User: Which surface does this minibinder cover on its target, a DUF3293 domain-containing protein from Lewinellaceae?

Target: MPPPHPDQSMKAPDEKLAQAYRNAVYVVNGYELKIDEPHPDFDAWLSRRGHRYYLILTAFNPYSTPLPEPVNEARHHTLIELLDRRGMPYVAAAGSDPEGGWPEERGVCLLDPSPEAGCAIGRLYQQHAIVVGRRGESPDLVWL

Starting binder: MKKPKTLEELVKAIKNSKKISEEEKEIYLEMIDEIIKSGDPELLKNSEEIGIYGALIKIIERLV

Model: It covers a mostly helical face, where the target's hydrophobic L82, A117, A120, L124 and Y125 lie beside charged E81, R85, R86 and E116. The binder meets it with helices 2 and 3 and the loop between them. All structures and outcomes here are computed rather than measured, so real binding may differ.

User: Tighter or looser binding after E23→Q in the binder?

Model: Looser, by prediction. E23, on helix 2, hydrogen-bonds to target S114 but lies near the like-charged target E116. Glutamine should ease that repulsion, yet the mutant cannot be placed reliably, so the contacts don't explain the loss.

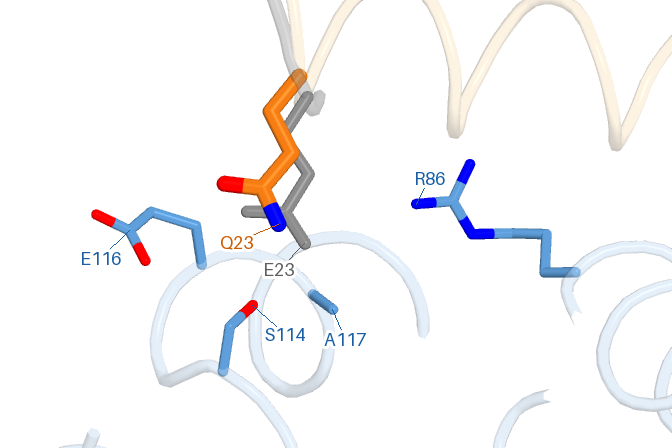
E23→Q near target S114 and E116, with the old side chain gray, the new one orange and target residues blue. Dashes in these pictures mark polar contacts in a single prediction; the discussion ignores those that don't recur across predictions.

User: Say we engineer in I27→W. Gain, loss, or no real change?

Model: A predicted loss. Binder I27, also on helix 2, rests against target R86, A117 and A120. With tryptophan the docking becomes uncertain, perhaps because its rings fit that space poorly.

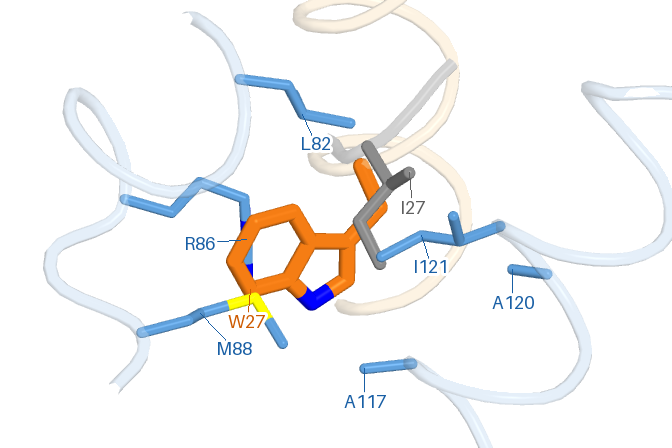
I27→W overlaid on the parent's pose, among target L82, R86, A117 and A120.

User: What does E30→W do to affinity?

Model: Lowers it, as modelled. Binder E30 lies against target R86, forms a salt bridge with it and makes a backbone hydrogen bond to target R85. Tryptophan removes the charge and adds bulk, and no dependable complex emerges.

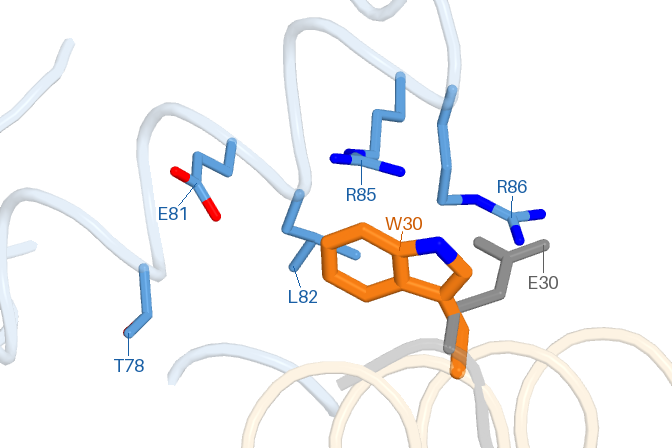
E30→W beside target L82, R85 and R86.

User: Is I27→K a gain or a loss, in your view?

Model: Seemingly a loss, with no clear binding position predicted. Lysine presumably brings an unwelcome charge to isoleucine's nonpolar contacts, close to the target's positive R86.

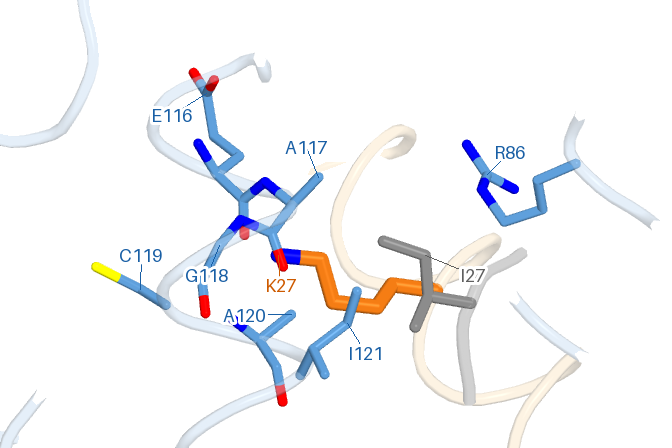
I27→K overlaid on the parent's pose, near target R86, A117 and A120.

User: Tighter or looser after D33→W?

Model: Neither, really, in the prediction. On helix 2, a salt bridge to target R85 gives way to a ring lying against that arginine, possibly an even trade. Binder I50 also loses contact with target L67. The substitution is not kept.

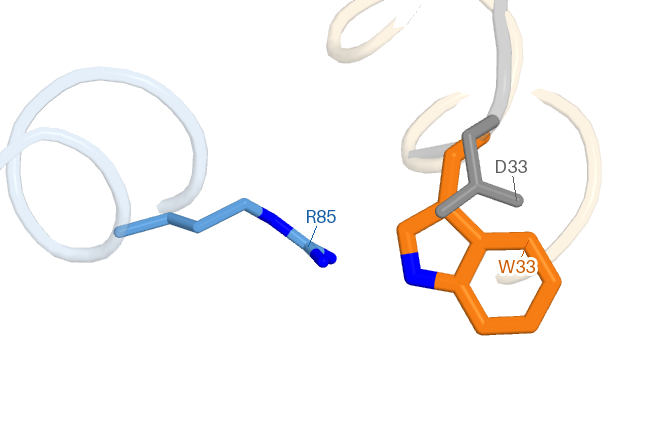
D33→W beside target R85.

User: Say we introduce E24→R. Gain, loss, or no real change?

Model: A computed loss. Binder E24 only grazes target E116 and A120, yet arginine leaves the binder without a convincing placement. Those light contacts don't explain it, especially as a positive charge might be expected to suit E116.

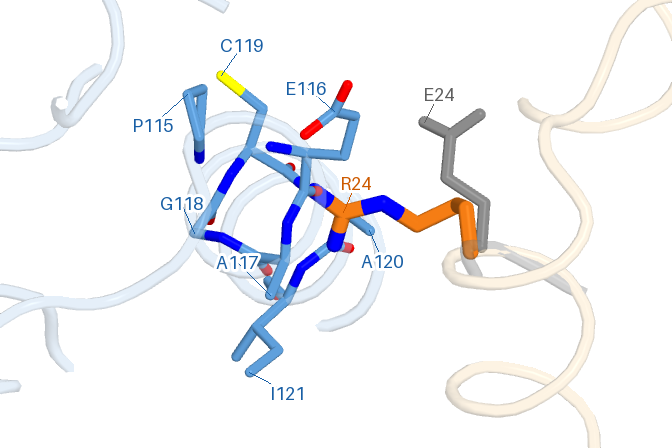
E24→R overlaid on the parent's pose, near target E116 and A120.

User: What does D40→P do to affinity?

Model: Nothing meaningful; predicted affinity holds steady. This loop position brushes target A74 as aspartate and T78 as proline, while binder L43 loses its contact with A74. The site looks peripheral, and the parent sequence stays unchanged.

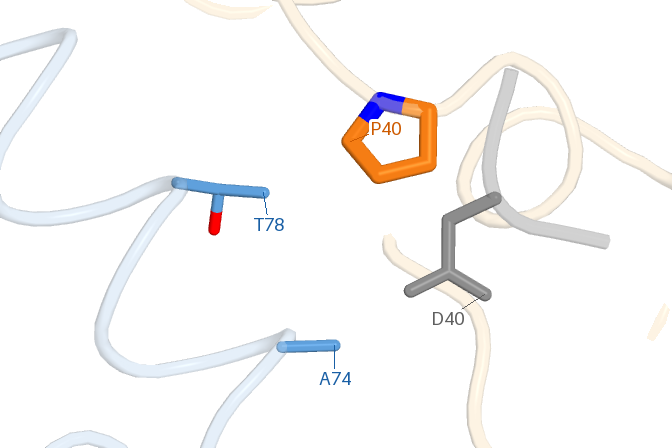
D40→P near target A74 and T78.

User: Would you call E30→D a gain or a loss?

Model: A predicted gain, and this mutant becomes the parent sequence. Glutamate forms a salt bridge only with target R86, whereas the shorter aspartate pairs with both R85 and R86 and sits against R85. Elsewhere, binder S21 gains a hydrogen bond to target E116, though binder E34 loses contact with target E81, and binder L43 with target A74 and R75.

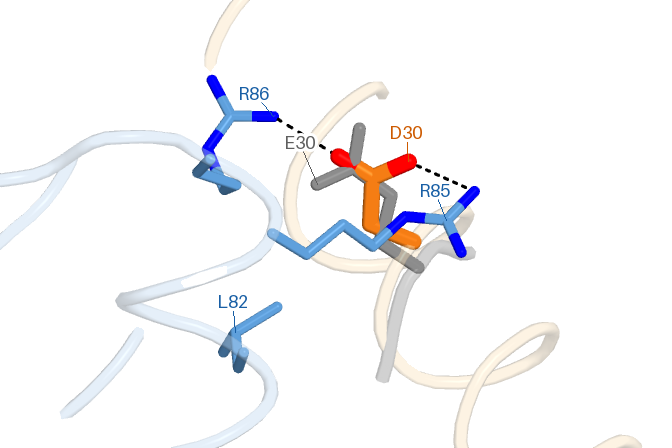
E30→D beside target L82, R85 and R86.

User: Tighter or looser after I27→E?

Model: Far looser, as computed. Isoleucine's contacts with target R86 and A117 give way to an uncertain complex. Even with an arginine nearby, burying a carboxylate here is probably costly.

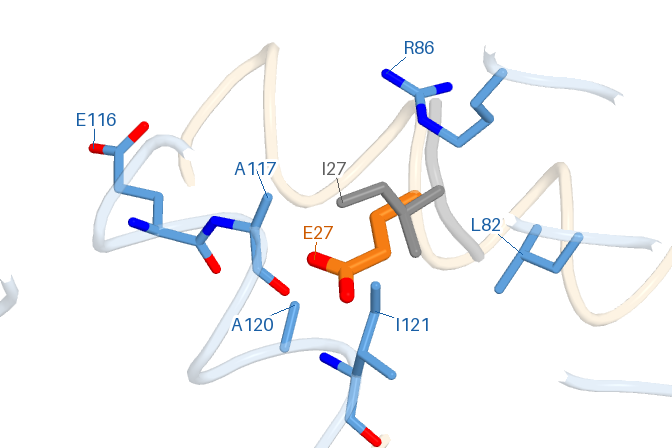
I27→E overlaid on the parent's pose, among target L82, R86 and A117.

User: Say we put in I27→Y. Gain, loss, or no real change?

Model: A large predicted loss, with no trustworthy docking. Like tryptophan, tyrosine may be the wrong shape for the space isoleucine fills beside target R86 and A117.

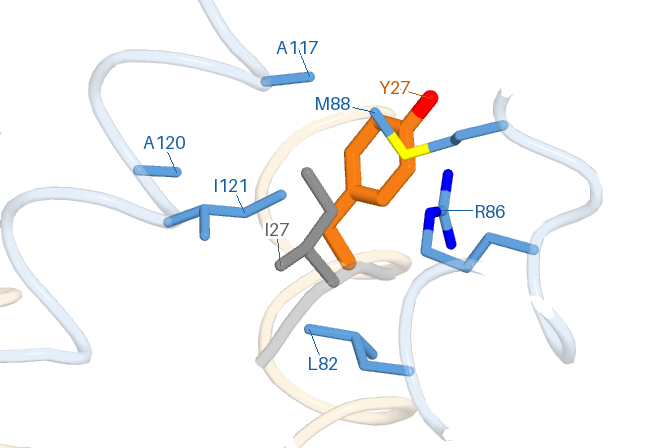
I27→Y overlaid on the parent's pose, near target R86, A117 and I121.

User: What does D30→T do to affinity?

Model: Raises it, by prediction, so T30 enters the parent sequence. Threonine gives up the salt bridges but nestles against target L82, R85 and R86. Binder I27 shifts from target R86 toward L82 and I121, binder E26 settles against R86, and binder S21 loses its hydrogen bond. A compact fit seems to matter more than charge at position 30, which would also account for aspartate and tryptophan.

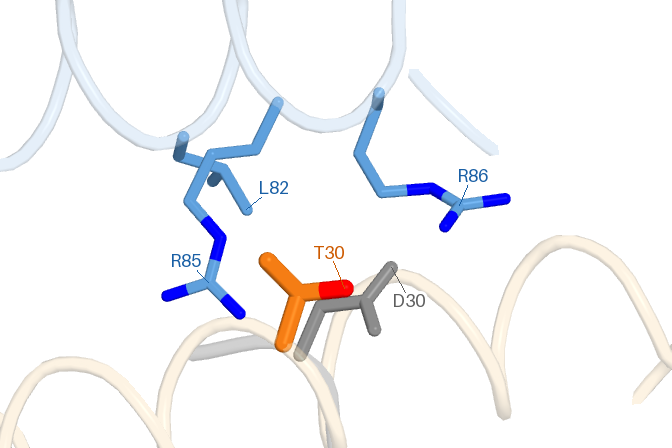
D30→T beside target L82, R85 and R86.

User: Tighter or looser after D33→L?

Model: Looser, as modelled. The salt bridge to target R85 disappears, and leucine hardly reaches that arginine. Unlike tryptophan, it apparently offers too little contact to compensate.

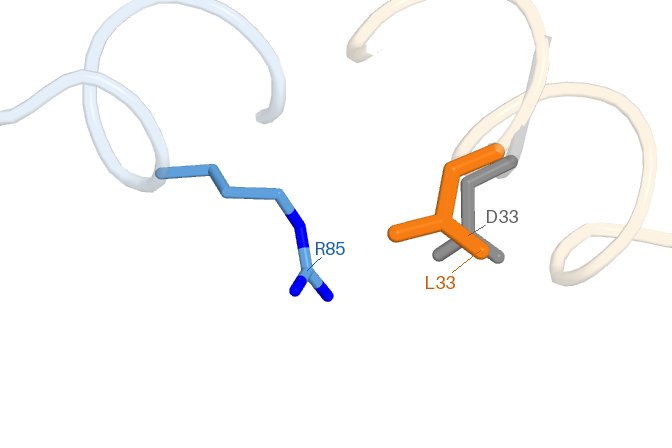
D33→L beside target R85.

User: Say we make I27→M. Gain, loss, or no real change?

Model: A large computed loss. Binder I27 now fits against target L82, A117 and I121, and with methionine the binder's position becomes doubtful. Hydrophobicity alone seems insufficient; isoleucine's short, branched shape probably matters too.

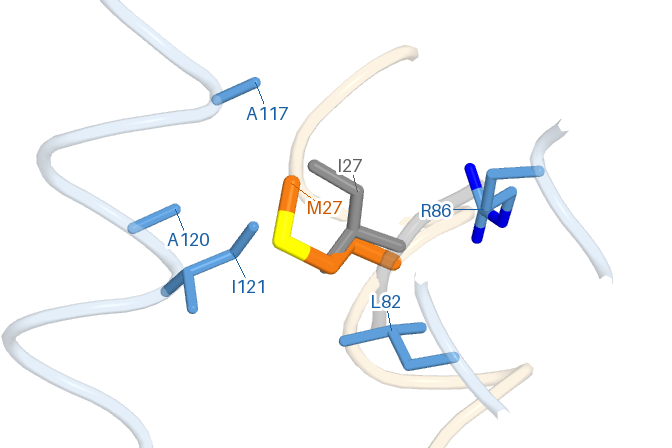
I27→M among target L82, A117 and I121.

User: What does I52→Y do to affinity?

Model: Lowers it, in the prediction. Binder I52, on helix 3, touches target L124 and Y125, whereas tyrosine lies against target A74 and T78. Leaving the hydrophobic patch likely costs more than is recovered by binder S21 regaining its hydrogen bond to target E116.

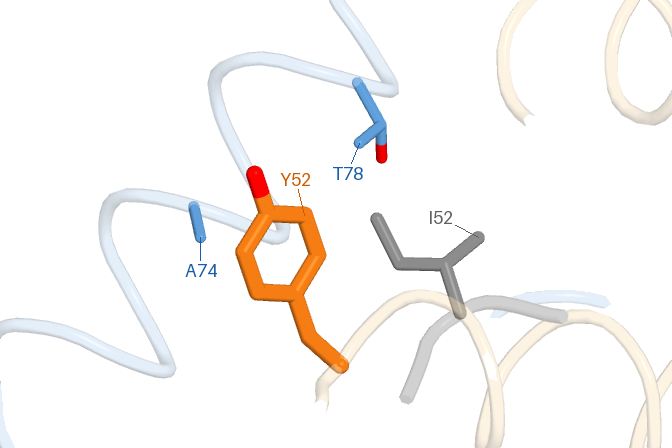
I52→Y near target A74 and T78, with the parent overlaid on the mutant's pose.

User: Is E49→P a gain or a loss, as you see it?

Model: Seemingly neither; the prediction is a wash. Binder E49, in the loop, only skims target P62 and Q126, and proline makes no lasting contact, so there is probably little to lose. The parent sequence keeps E49.

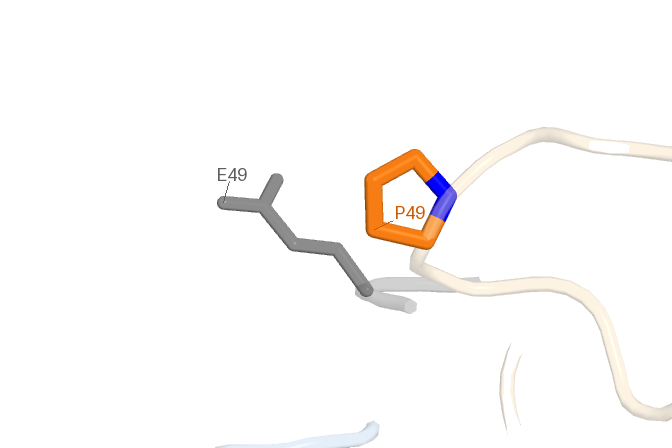
E49→P, with no target residue close enough to be drawn.

User: Tighter or looser after E24→K?

Model: Much looser, by prediction. In this parent sequence E24 leans on target E116 and A120, while the lysine mutant has no reliable placement. That echoes arginine, though the contacts don't reveal why positive side chains fare badly here.

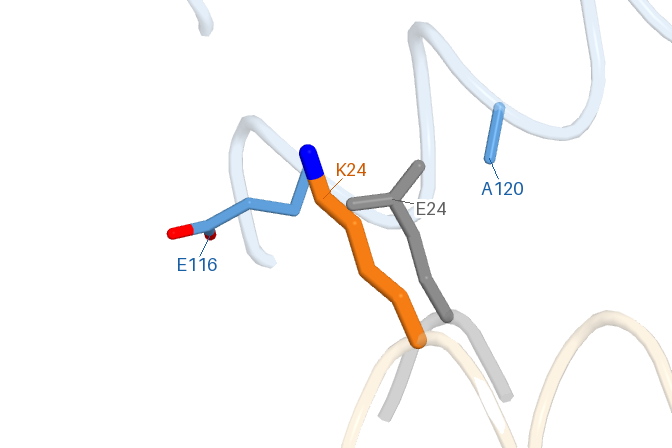
E24→K overlaid on the parent's pose, near target E116 and A120.

User: Say we engineer in E34→I. Gain, loss, or no real change?

Model: A predicted gain, and it is kept. Binder E34, on helix 2, contacts target E81, L82 and R85 and hydrogen-bonds to the L82 backbone. Isoleucine loses that bond but keeps those neighbours and adds target T78. It plausibly helps by covering nonpolar surface and removing a negative charge beside E81. Binder E42 and L43 also gain contacts with target V71 and R75, respectively.

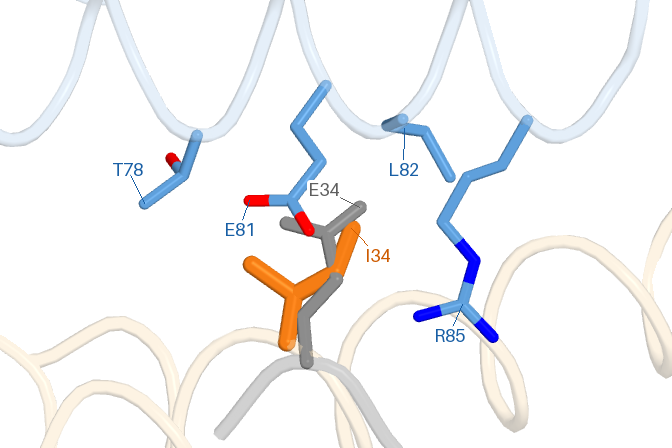
E34→I among target T78, E81, L82 and R85.

User: Which sequence ranks best overall?

Model: The one carrying E30→T, by way of aspartate, and E34→I. Its predicted binding is far better than the start's, and its interface is modelled with confidence.

Final binder: MKKPKTLEELVKAIKNSKKISEEEKEIYLTMIDIIIKSGDPELLKNSEEIGIYGALIKIIERLV

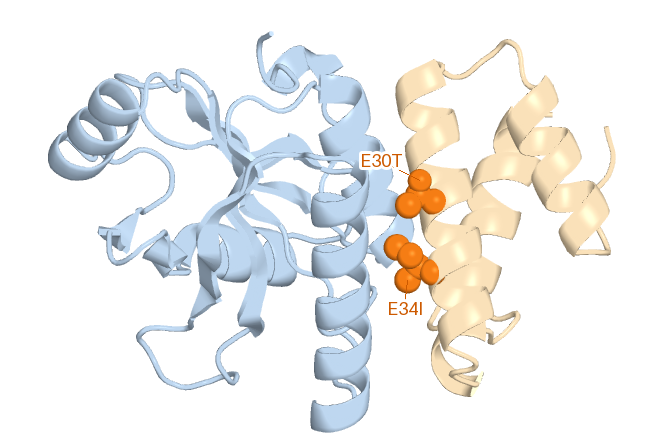
The final complex, with the target pale blue, the binder pale orange and the side chains from E30→T and E34→I as orange spheres.

User: What does this target want from a binder?

Model: The predictions favor compact, branched side chains along helix 2, gathered around target L82: isoleucine at binder position 27, threonine at 30 and isoleucine at 34. On helix 3 they prefer isoleucine to tyrosine at 52, against target Y125. Binder Y28, M31, L56 and I59 cover target L124, although no mutant tests them.

Around that core, they favor keeping binder E23 for its hydrogen bond to target S114, binder E24 beside target A120, and binder D33 paired with target R85, where tryptophan is also tolerated. Binder E26 supplies an untested salt bridge to target R86. Proline at loop position 40 or 49 makes little difference. The predictions discourage aromatic, charged or long flexible side chains at 27, tryptophan at 30, positive residues at 24, glutamine at 23 and leucine at 33.